# Mutations in a minibinder against a polymerase beta nucleotidyltransferase domain-containing protein

The target is a bacterial polymerase beta nucleotidyltransferase domain-containing protein.

Target sequence: MAIDVTTLPEVARRVVAEIKEHPKVFAIFLFGSWARGEQMPISDVDIAVLLDNPNKSDEADIGSMYSPTVDVVLFHRLPIRIQFQVLKEGQPLFVRDEEKLKEVTFQVMRQYHEMEWFYRRYFEEVLR

Starting binder sequence: MILRELLEKFYNSKDENEKKEILYEIYKELTKEVKKMISSKHPISYNFYKTAFNILEKSKEWSIEKKAIFYEALIKELEEDYENQ

Predicted structure:
Amino acid sequence: MAIDVTTLPEVARRVVAEIKEHPKVFAIFLFGSWARGEQMPISDVDIAVLLDNPNKSDEADIGSMYSPTVDVVLFHRLPIRIQFQVLKEGQPLFVRDEEKLKEVTFQVMRQYHEMEWFYRRYFEEVLR
Amino acid sequence: MILRELLEKFYNSKDENEKKEILYEIYKELTKEVKKMISSKHPISYNFYKTAFNILEKSKEWSIEKKAIFYEALIKELEEDYENQ
Repeated sequence: MAIDVTTLPEVARRVVAEIKEHPKVFAIFLFGSWARGEQMPISDVDIAVLLDNPNKSDEADIGSMYSPTVDVVLFHRLPIRIQFQVLKEGQPLFVRDEEKLKEVTFQVMRQYHEMEWFYRRYFEEVLR
Repeated sequence: MILRELLEKFYNSKDENEKKEILYEIYKELTKEVKKMISSKHPISYNFYKTAFNILEKSKEWSIEKKAIFYEALIKELEEDYENQ
């Protein structure tokens, strides 16, 4: 089970409750300063939403569920480095499909470390 | 590092039973290294590695090659975590 969402501001809890009703949402993660416990009173709550095979309408629906203090992002649209940070440092608020989350975690970890290995060698060559 | 040597042995092996034994050794050594990290009070990484081990335990349908790819990613992340301390 994910982290107790009741520790979030009421606005964030309502946003999460709305998002999880969408049939293609299979996981929701808290990330950013709130997930690290580094939030300031004015810090936005950062929410990443994992969707199963979304179309443009699904993306628009989920992307519209933000509030002035709650940022909602589509996980698959994030750069791979940020996707990995969400999975490593974020905290699951909702998981409907654990098997799909396992597969996403596998792919993101593989892709992130393949990318990091490639760029580390590239920069070593360039900065000689 | 022992983990890198075990990965090399895995990729160089042509015997599936030997590969399975090597994956078990990687699991054991990786568990030891994560426990060292916990002792150093590195709180963010701890939950991630617990989640990753749970994924491996629940992924019996994964091929030994897929598991090895996942272990390699974990080992690389562990090395990065040590570098950032």

Every structure and binding effect described here is predicted by computation rather than measured.

## I44M

With I44M in a binder loop, predicted affinity rises over the starting design. Isoleucine rests against target E89, while methionine keeps that contact and also reaches target R36, plausibly because its chain is longer and more flexible. Binder N47, F48 and Y49 gain contacts with target P92, T105 and K88, respectively, although hydrogen bonds from binder K58 and S59 to target K102 disappear. This variant becomes the running best.

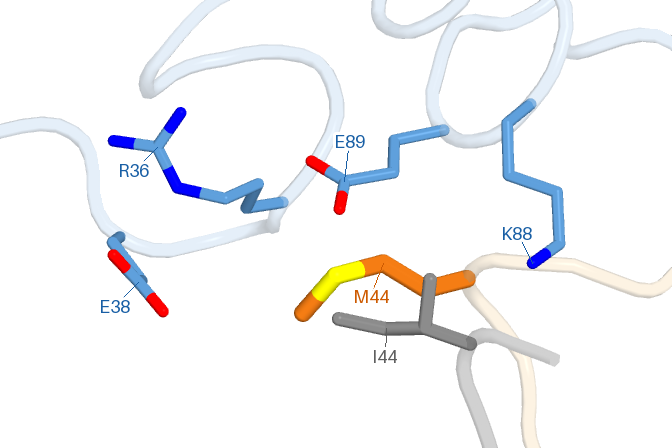
I44M near target R36, E38, K88 and E89, with the old side chain in gray, the new one in orange and target residues in blue. Only one of the repeated predictions is pictured each time, with dashes for its possible hydrogen bonds; the text goes by what most predictions agree on, which may be fewer bonds.

## I55W and K76Q

Combining I55W in helix 3 with K76Q in helix 4 puts the variant far behind in the prediction. In the running best, binder I55 lies against target K102 and T105, and binder K76 against target H113. The variant cannot be placed reliably on the target, so its contacts are unknown. Tryptophan may be too bulky for the space isoleucine fills, but its effect cannot be separated from that of K76Q.

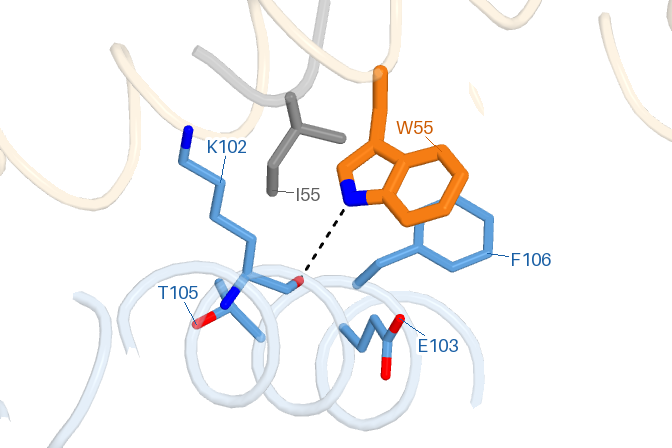
I55W beside target K102, E103, T105 and F106.

## E77N

The single mutation E77N in helix 4 makes predicted affinity fall sharply. Binder E77 touches target F84, K88 and H113, forming a salt bridge with the lysine and a hydrogen bond with the histidine. With asparagine, no dependable binding arrangement emerges. Its shorter, neutral amide apparently cannot stand in for glutamate, which suggests that polarity alone is not enough here.

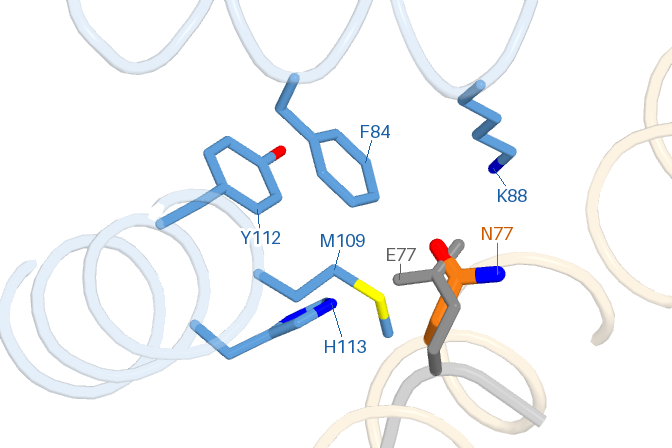
E77N among target F84, K88, M109, Y112 and H113.

## M44P

The modelled interface deteriorates greatly with M44P. Proline retains methionine's contact with target E89 but loses target R36, and the binder shifts. Binder F48, A73 and E77 also lose their packing against target T105, M109 and K88, respectively. Proline restricts the backbone, so a likely explanation is that it reshapes the loop and disturbs how the helices sit.

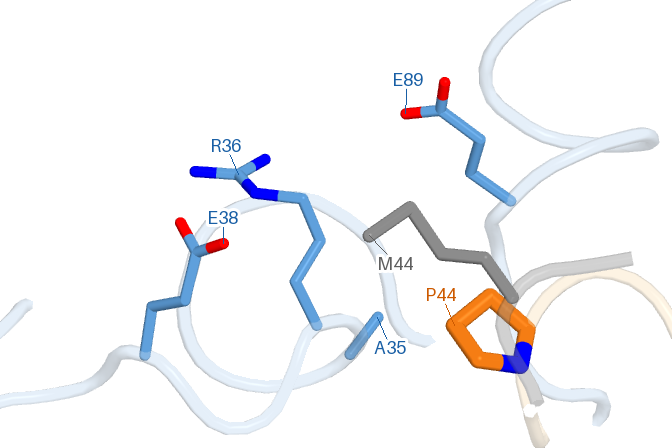
M44P with target A35, R36, E38 and E89.

## F48N and N54E

A variant with F48N and N54E, both in helix 3, comes out far behind in the prediction. Binder F48 nestles among target F84, K88, T105 and M109, whereas binder N54 only grazes target K102. After the mutations, the binder's position is uncertain. Exchanging a well-surrounded aromatic ring for a small polar amide is the likelier cause, though neither change is tested alone.

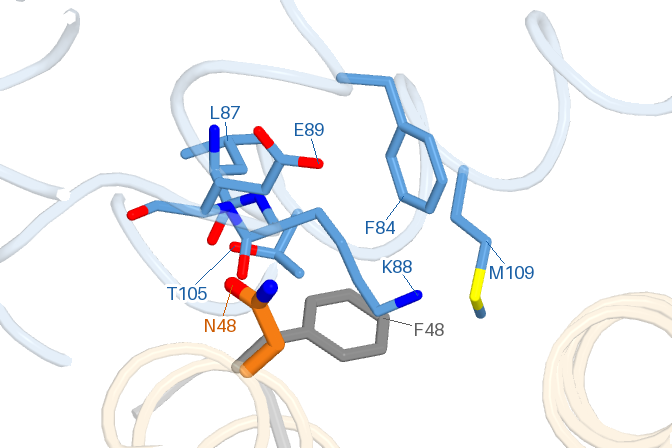
F48N, laid onto the earlier design's pose, near target F84, L87, K88, T105 and M109.

## W62Y and E80W

Predicted affinity falls steeply when W62Y is paired with E80W. Binder W62, in a loop, leans on target F106, while binder E80 in helix 4 just brushes target Y112 and H113. The variant yields no trustworthy complex. Tyrosine may cover the target's phenylalanine less well, or the new tryptophan may crowd its neighbors.

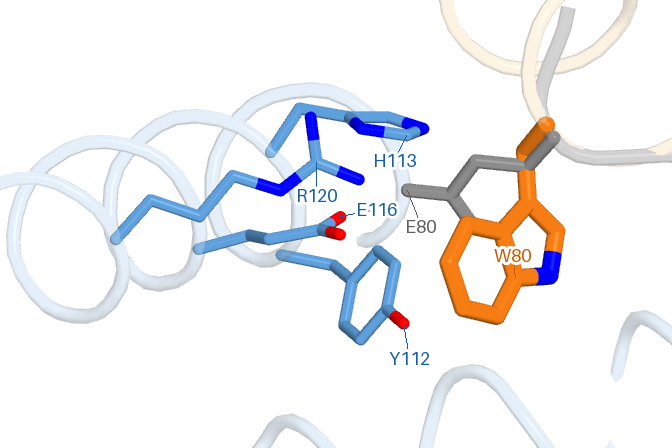
E80W, overlaid on the earlier design's pose, beside target Y112, H113, E116 and R120.

## F70L and E77R

With F70L and E77R in helix 4, the modelled interface deteriorates severely. Binder F70 normally contacts target F106 and M109, and binder E77 pairs with target K88, but the variant has no reliable placement. Leucine offers less surface than phenylalanine, and arginine would put a positive charge near the target's lysine. Either could contribute.

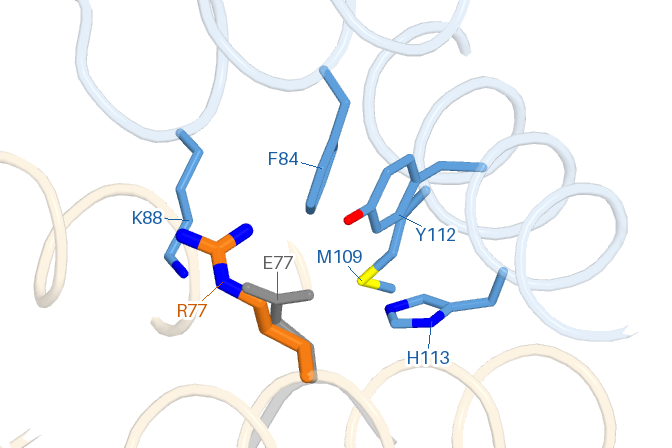
E77R, superimposed on the earlier design's pose, with target F84, K88, M109 and H113.

## M44I and T51I

M44I together with T51I comes out ahead in the prediction. Back at isoleucine, binder position 44 keeps target E89 and gives up R36. In helix 3, T51 touches target K102 and T105, whereas I51 touches L101 and T105. Binder F48 trades target T105 for L87, and binder A73 gains target H113.

This variant differs from the start only by T51I, so its predicted advantage over the start belongs to that mutation. Replacing a hydroxyl with hydrocarbon plausibly suits the target's leucine. The new running best carries I44 and I51.

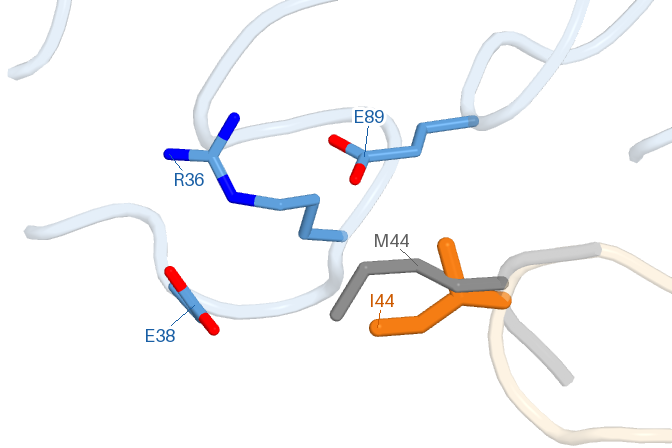
M44I next to target R36, E38 and E89.

## I55V and K58E

Making I55V and K58E in helix 3 causes a large fall in predicted affinity. The shorter valine keeps target K102 but no longer reaches T105. Binder K58 forms a salt bridge with target E99 while lying near the like charge of K102. Glutamate reverses this, pairing with K102 and lying near E99, so a repulsion remains. Despite some gains elsewhere, binder K66 and I69 both lose target F106. Reduced nonpolar packing may matter, but the two mutations are not separated.

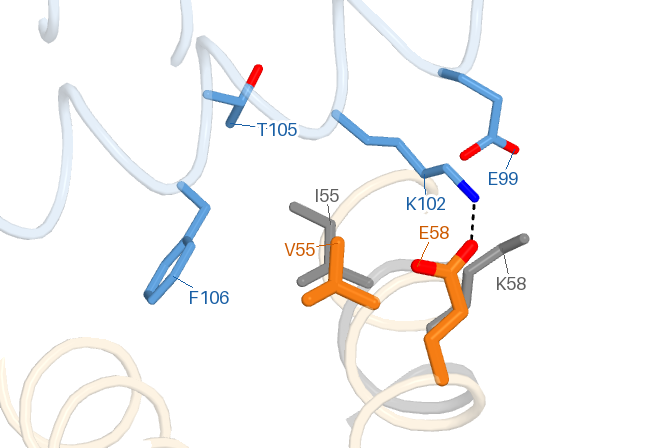
K58E and I55V with target E99, K102, T105 and F106.

## Y46F and E77M

The variant carrying Y46F and E77M comes out behind in the prediction. Binder position 46, in helix 3, makes no consistent target contact with either ring. Methionine at 77 touches target F84 and M109 but lacks glutamate's salt bridge to K88 and hydrogen bond to H113. Binder F48 also loses target F84, and binder I69 loses target F106. The new nonpolar contact seems not to repay these losses, though an indirect effect of Y46F remains possible.

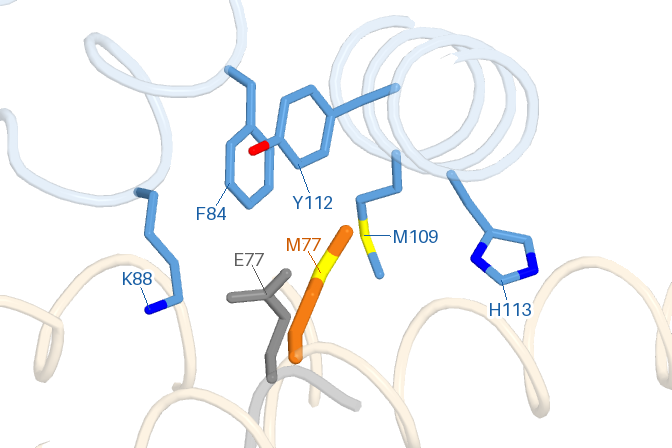
E77M amid target F84, K88, M109, Y112 and H113.

## K66E

On its own, K66E in helix 4 makes the modelled interface deteriorate drastically. Binder K66 lies against target F106, and with glutamate there the complex is too uncertain to interpret. Lysine's long hydrocarbon stem and positive tip can both suit an aromatic ring. A shorter, negative side chain is probably a poor substitute.

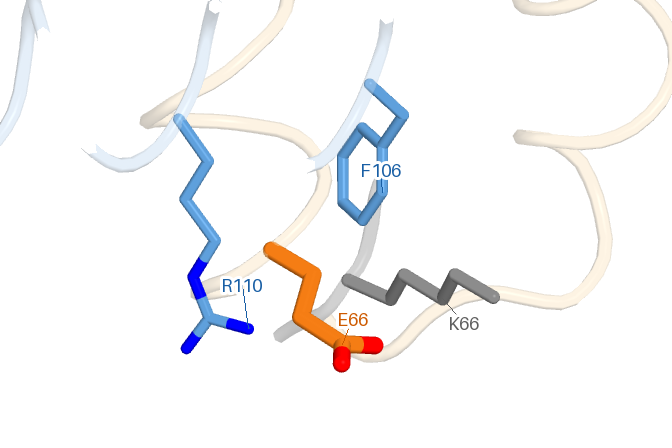
K66E beside target F106 and R110.

## K66T and E77K

K66T combined with E77K leaves the variant far behind in the prediction. The original residues link the binder to target F106 and to target F84, K88 and H113, respectively, and no convincing arrangement replaces those links. Threonine may be too short to reach F106, while the new lysine could repel K88.

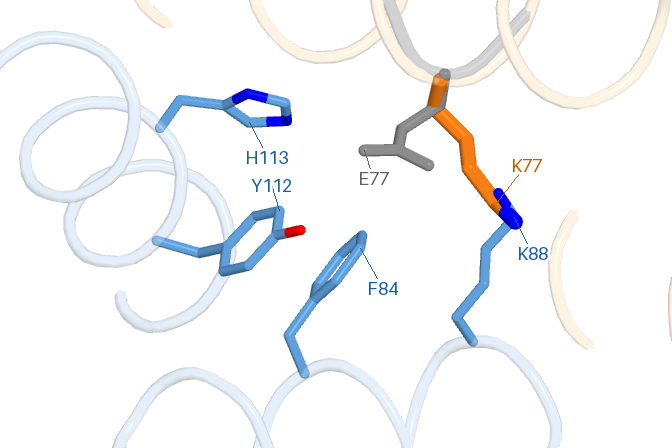
E77K, placed on the earlier design's pose, near target F84, K88, Y112 and H113.

## Y46K and K66Y

Predicted affinity falls a long way with Y46K and K66Y. Binder position 46 has no lasting target contact before or after. Tyrosine at 66 fails to keep lysine's contact with target F106, and binder I69 loses that ring too. An aromatic side chain therefore does not automatically pair with a nearby one, although Y46K may share responsibility for the outcome.

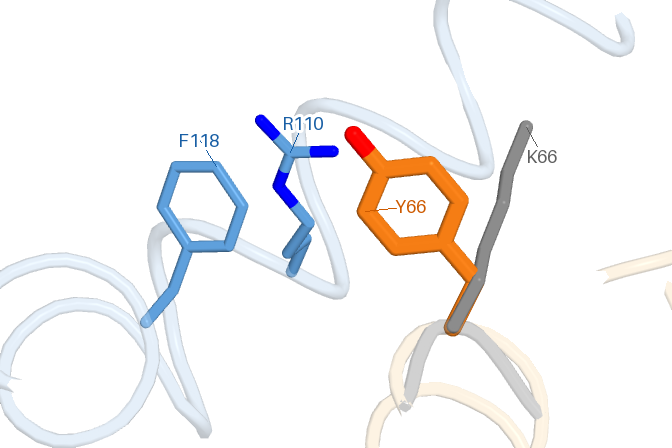
K66Y with target R110 and F118, the old binder laid onto the new pose.

## F70R

The mutation F70R brings a severe deterioration of the modelled interface. Binder F70 sits against target F106 and M109, both nonpolar, and the arginine variant finds no dependable position. The likely difficulty is that a charged group is costly to remove from water, and these neighbors offer no opposite charge in return.

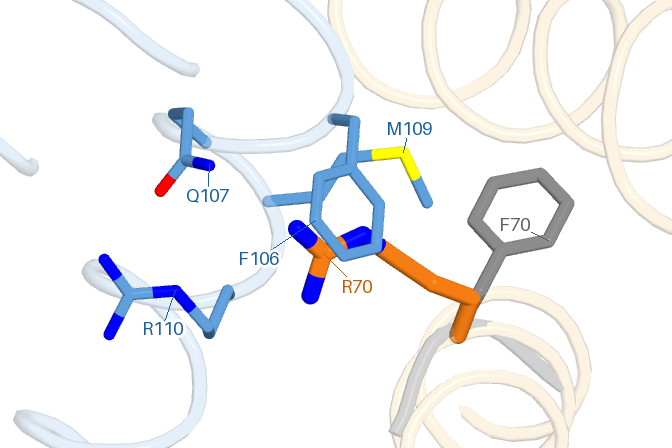
F70R, overlaid on the earlier design's pose, among target F106, Q107, M109 and R110.

## L74Q and E77H

With L74Q and E77H in helix 4, the variant comes out far behind in the prediction. Binder L74 contacts target M109, while binder E77 bonds with target K88 and H113. The replacements' contacts cannot be assigned with confidence. Glutamine would bring a polar amide to a nonpolar contact, and a mostly neutral histidine would not preserve the salt bridge, so both are plausible causes.

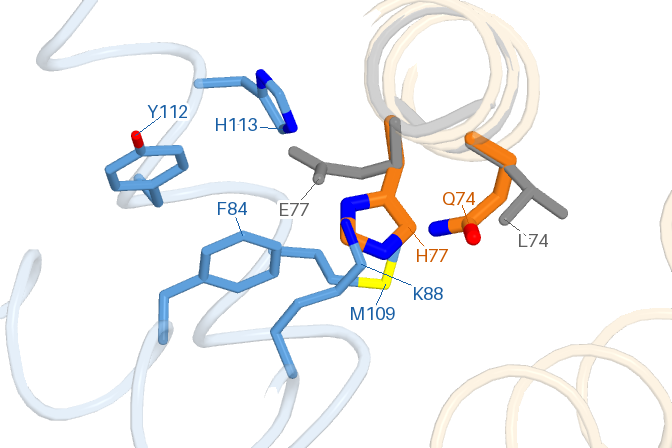
E77H and L74Q, laid onto the earlier design's pose, with target F84, K88, M109 and H113.

## I44P and N47E

Pairing I44P with N47E makes predicted affinity fall heavily. Binder I44 rests on target E89, and binder N47 in helix 3 hydrogen-bonds to target Q91 while touching P92. The variant's placement is unreliable. Proline may again distort the loop, and glutamate lacks asparagine's ability to donate a side-chain hydrogen bond.

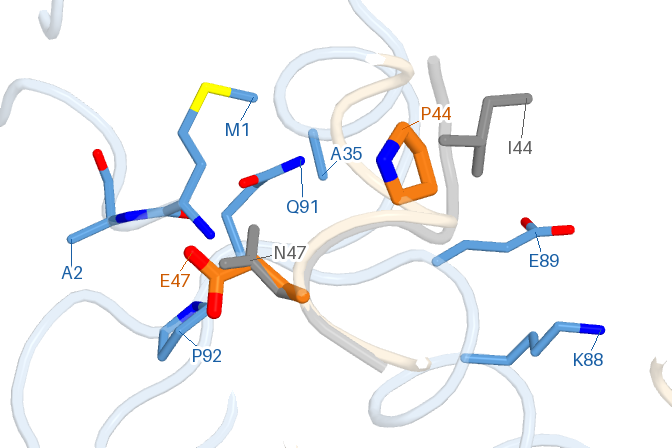
N47E and I44P, superimposed on the earlier design's pose, near target K88, E89, Q91 and P92.

## K50M and I69M

The modelled interface deteriorates greatly under K50M and I69M. Binder K50 in helix 3 only skims target M1, while binder I69 in helix 4 fits against target F106 and R110. No credible complex results. Flexible methionine may fill that site less well than branched isoleucine, but K50M cannot be ruled out.

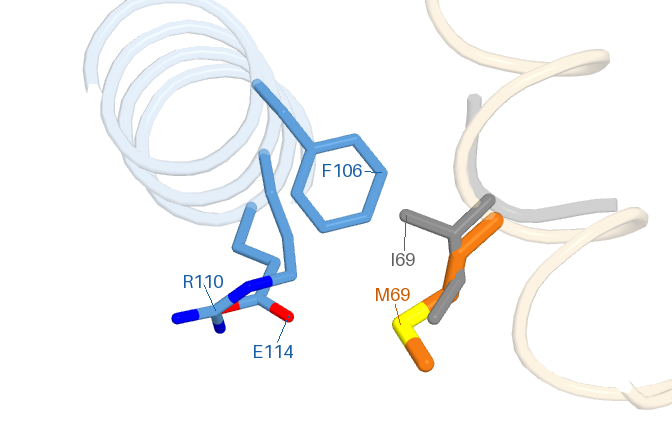
I69M alongside target F106, R110 and E114.

## N54S and E77T

With N54S and E77T, predicted affinity rises. Binder N54 scarcely meets target K102, whereas serine sits against it and forms a hydrogen bond. Threonine at 77 gives up the salt bridge to target K88 and the contact with F84, but it touches K88 and hydrogen-bonds to H113, including through the backbone. Binder S45 also gains a hydrogen bond to target K88, and binder I44 and F48 reach target R36 and T105, respectively.

A negative charge at 77 is thus dispensable in this combination. Small hydroxyl side chains may let the helices settle more closely, though neither mutation can take the credit alone. Both pass into the running best.

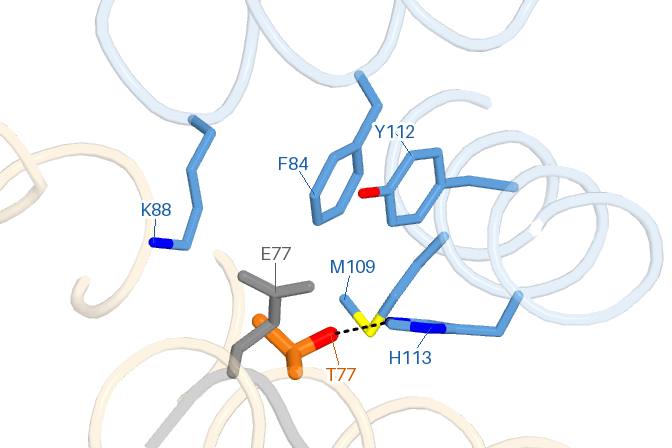
E77T among target F84, K88, M109, Y112 and H113.

## L74F and D81S

L74F and D81S in helix 4 leave predicted affinity essentially unchanged. Phenylalanine contacts target M109 as leucine does, and serine replaces aspartate's salt bridge to target K88 with a hydrogen bond. Binder S45 loses its bond to K88, and binder F48 loses target F84. Each mutated position keeps its partner, which may explain the even result. Neither mutation is carried forward.

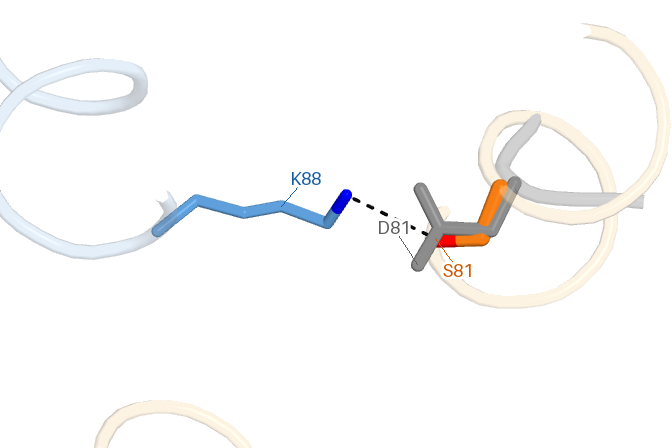
D81S next to target K88.

## The final design: T51I, N54S and E77T

The best design overall carries T51I, N54S and E77T. It comes out far ahead of the start in the prediction, and its interface is modelled with confidence.

Final binder sequence: MILRELLEKFYNSKDENEKKEILYEIYKELTKEVKKMISSKHPISYNFYKIAFSILEKSKEWSIEKKAIFYEALIKTLEEDYENQ

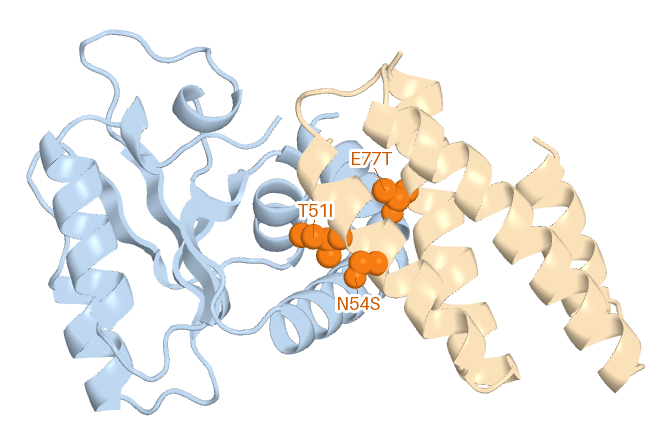
The whole final complex, with the target in pale blue, the binder in pale orange and the side chains that differ from the start as orange spheres.

## What this target wants from a binder

The predictions favor a nonpolar core built from helices 3 and 4. Binder F48 meets target F84, L87, K88, T105 and M109, while binder I51 and I55 together cover target L101, K102 and T105. Binder W62, K66, I69 and F70 surround target F106, and binder F70, A73 and L74 cover target M109. The preferred side chains are aromatic at 48, 62 and 70, isoleucine at 51, 55 and 69, and lysine at 66. Position 74 accepts leucine or, alongside D81S, phenylalanine.

Around this core, the predictions favor well-fitted polar groups: binder N47 for target Q91, S54 for target K102 and T77 for target H113, with salt bridges from binder K58 to target E99 and binder D81 to target K88. Loop position 44 accommodates isoleucine or methionine.

The clearest things to avoid, each disfavored as a single mutation, are proline at binder position 44, glutamate at 66, arginine at 70 and asparagine at 77. Paired mutations give less certain warnings against polar residues at 48 and 74, a larger or smaller residue at 55, and arginine, lysine, histidine or methionine at 77.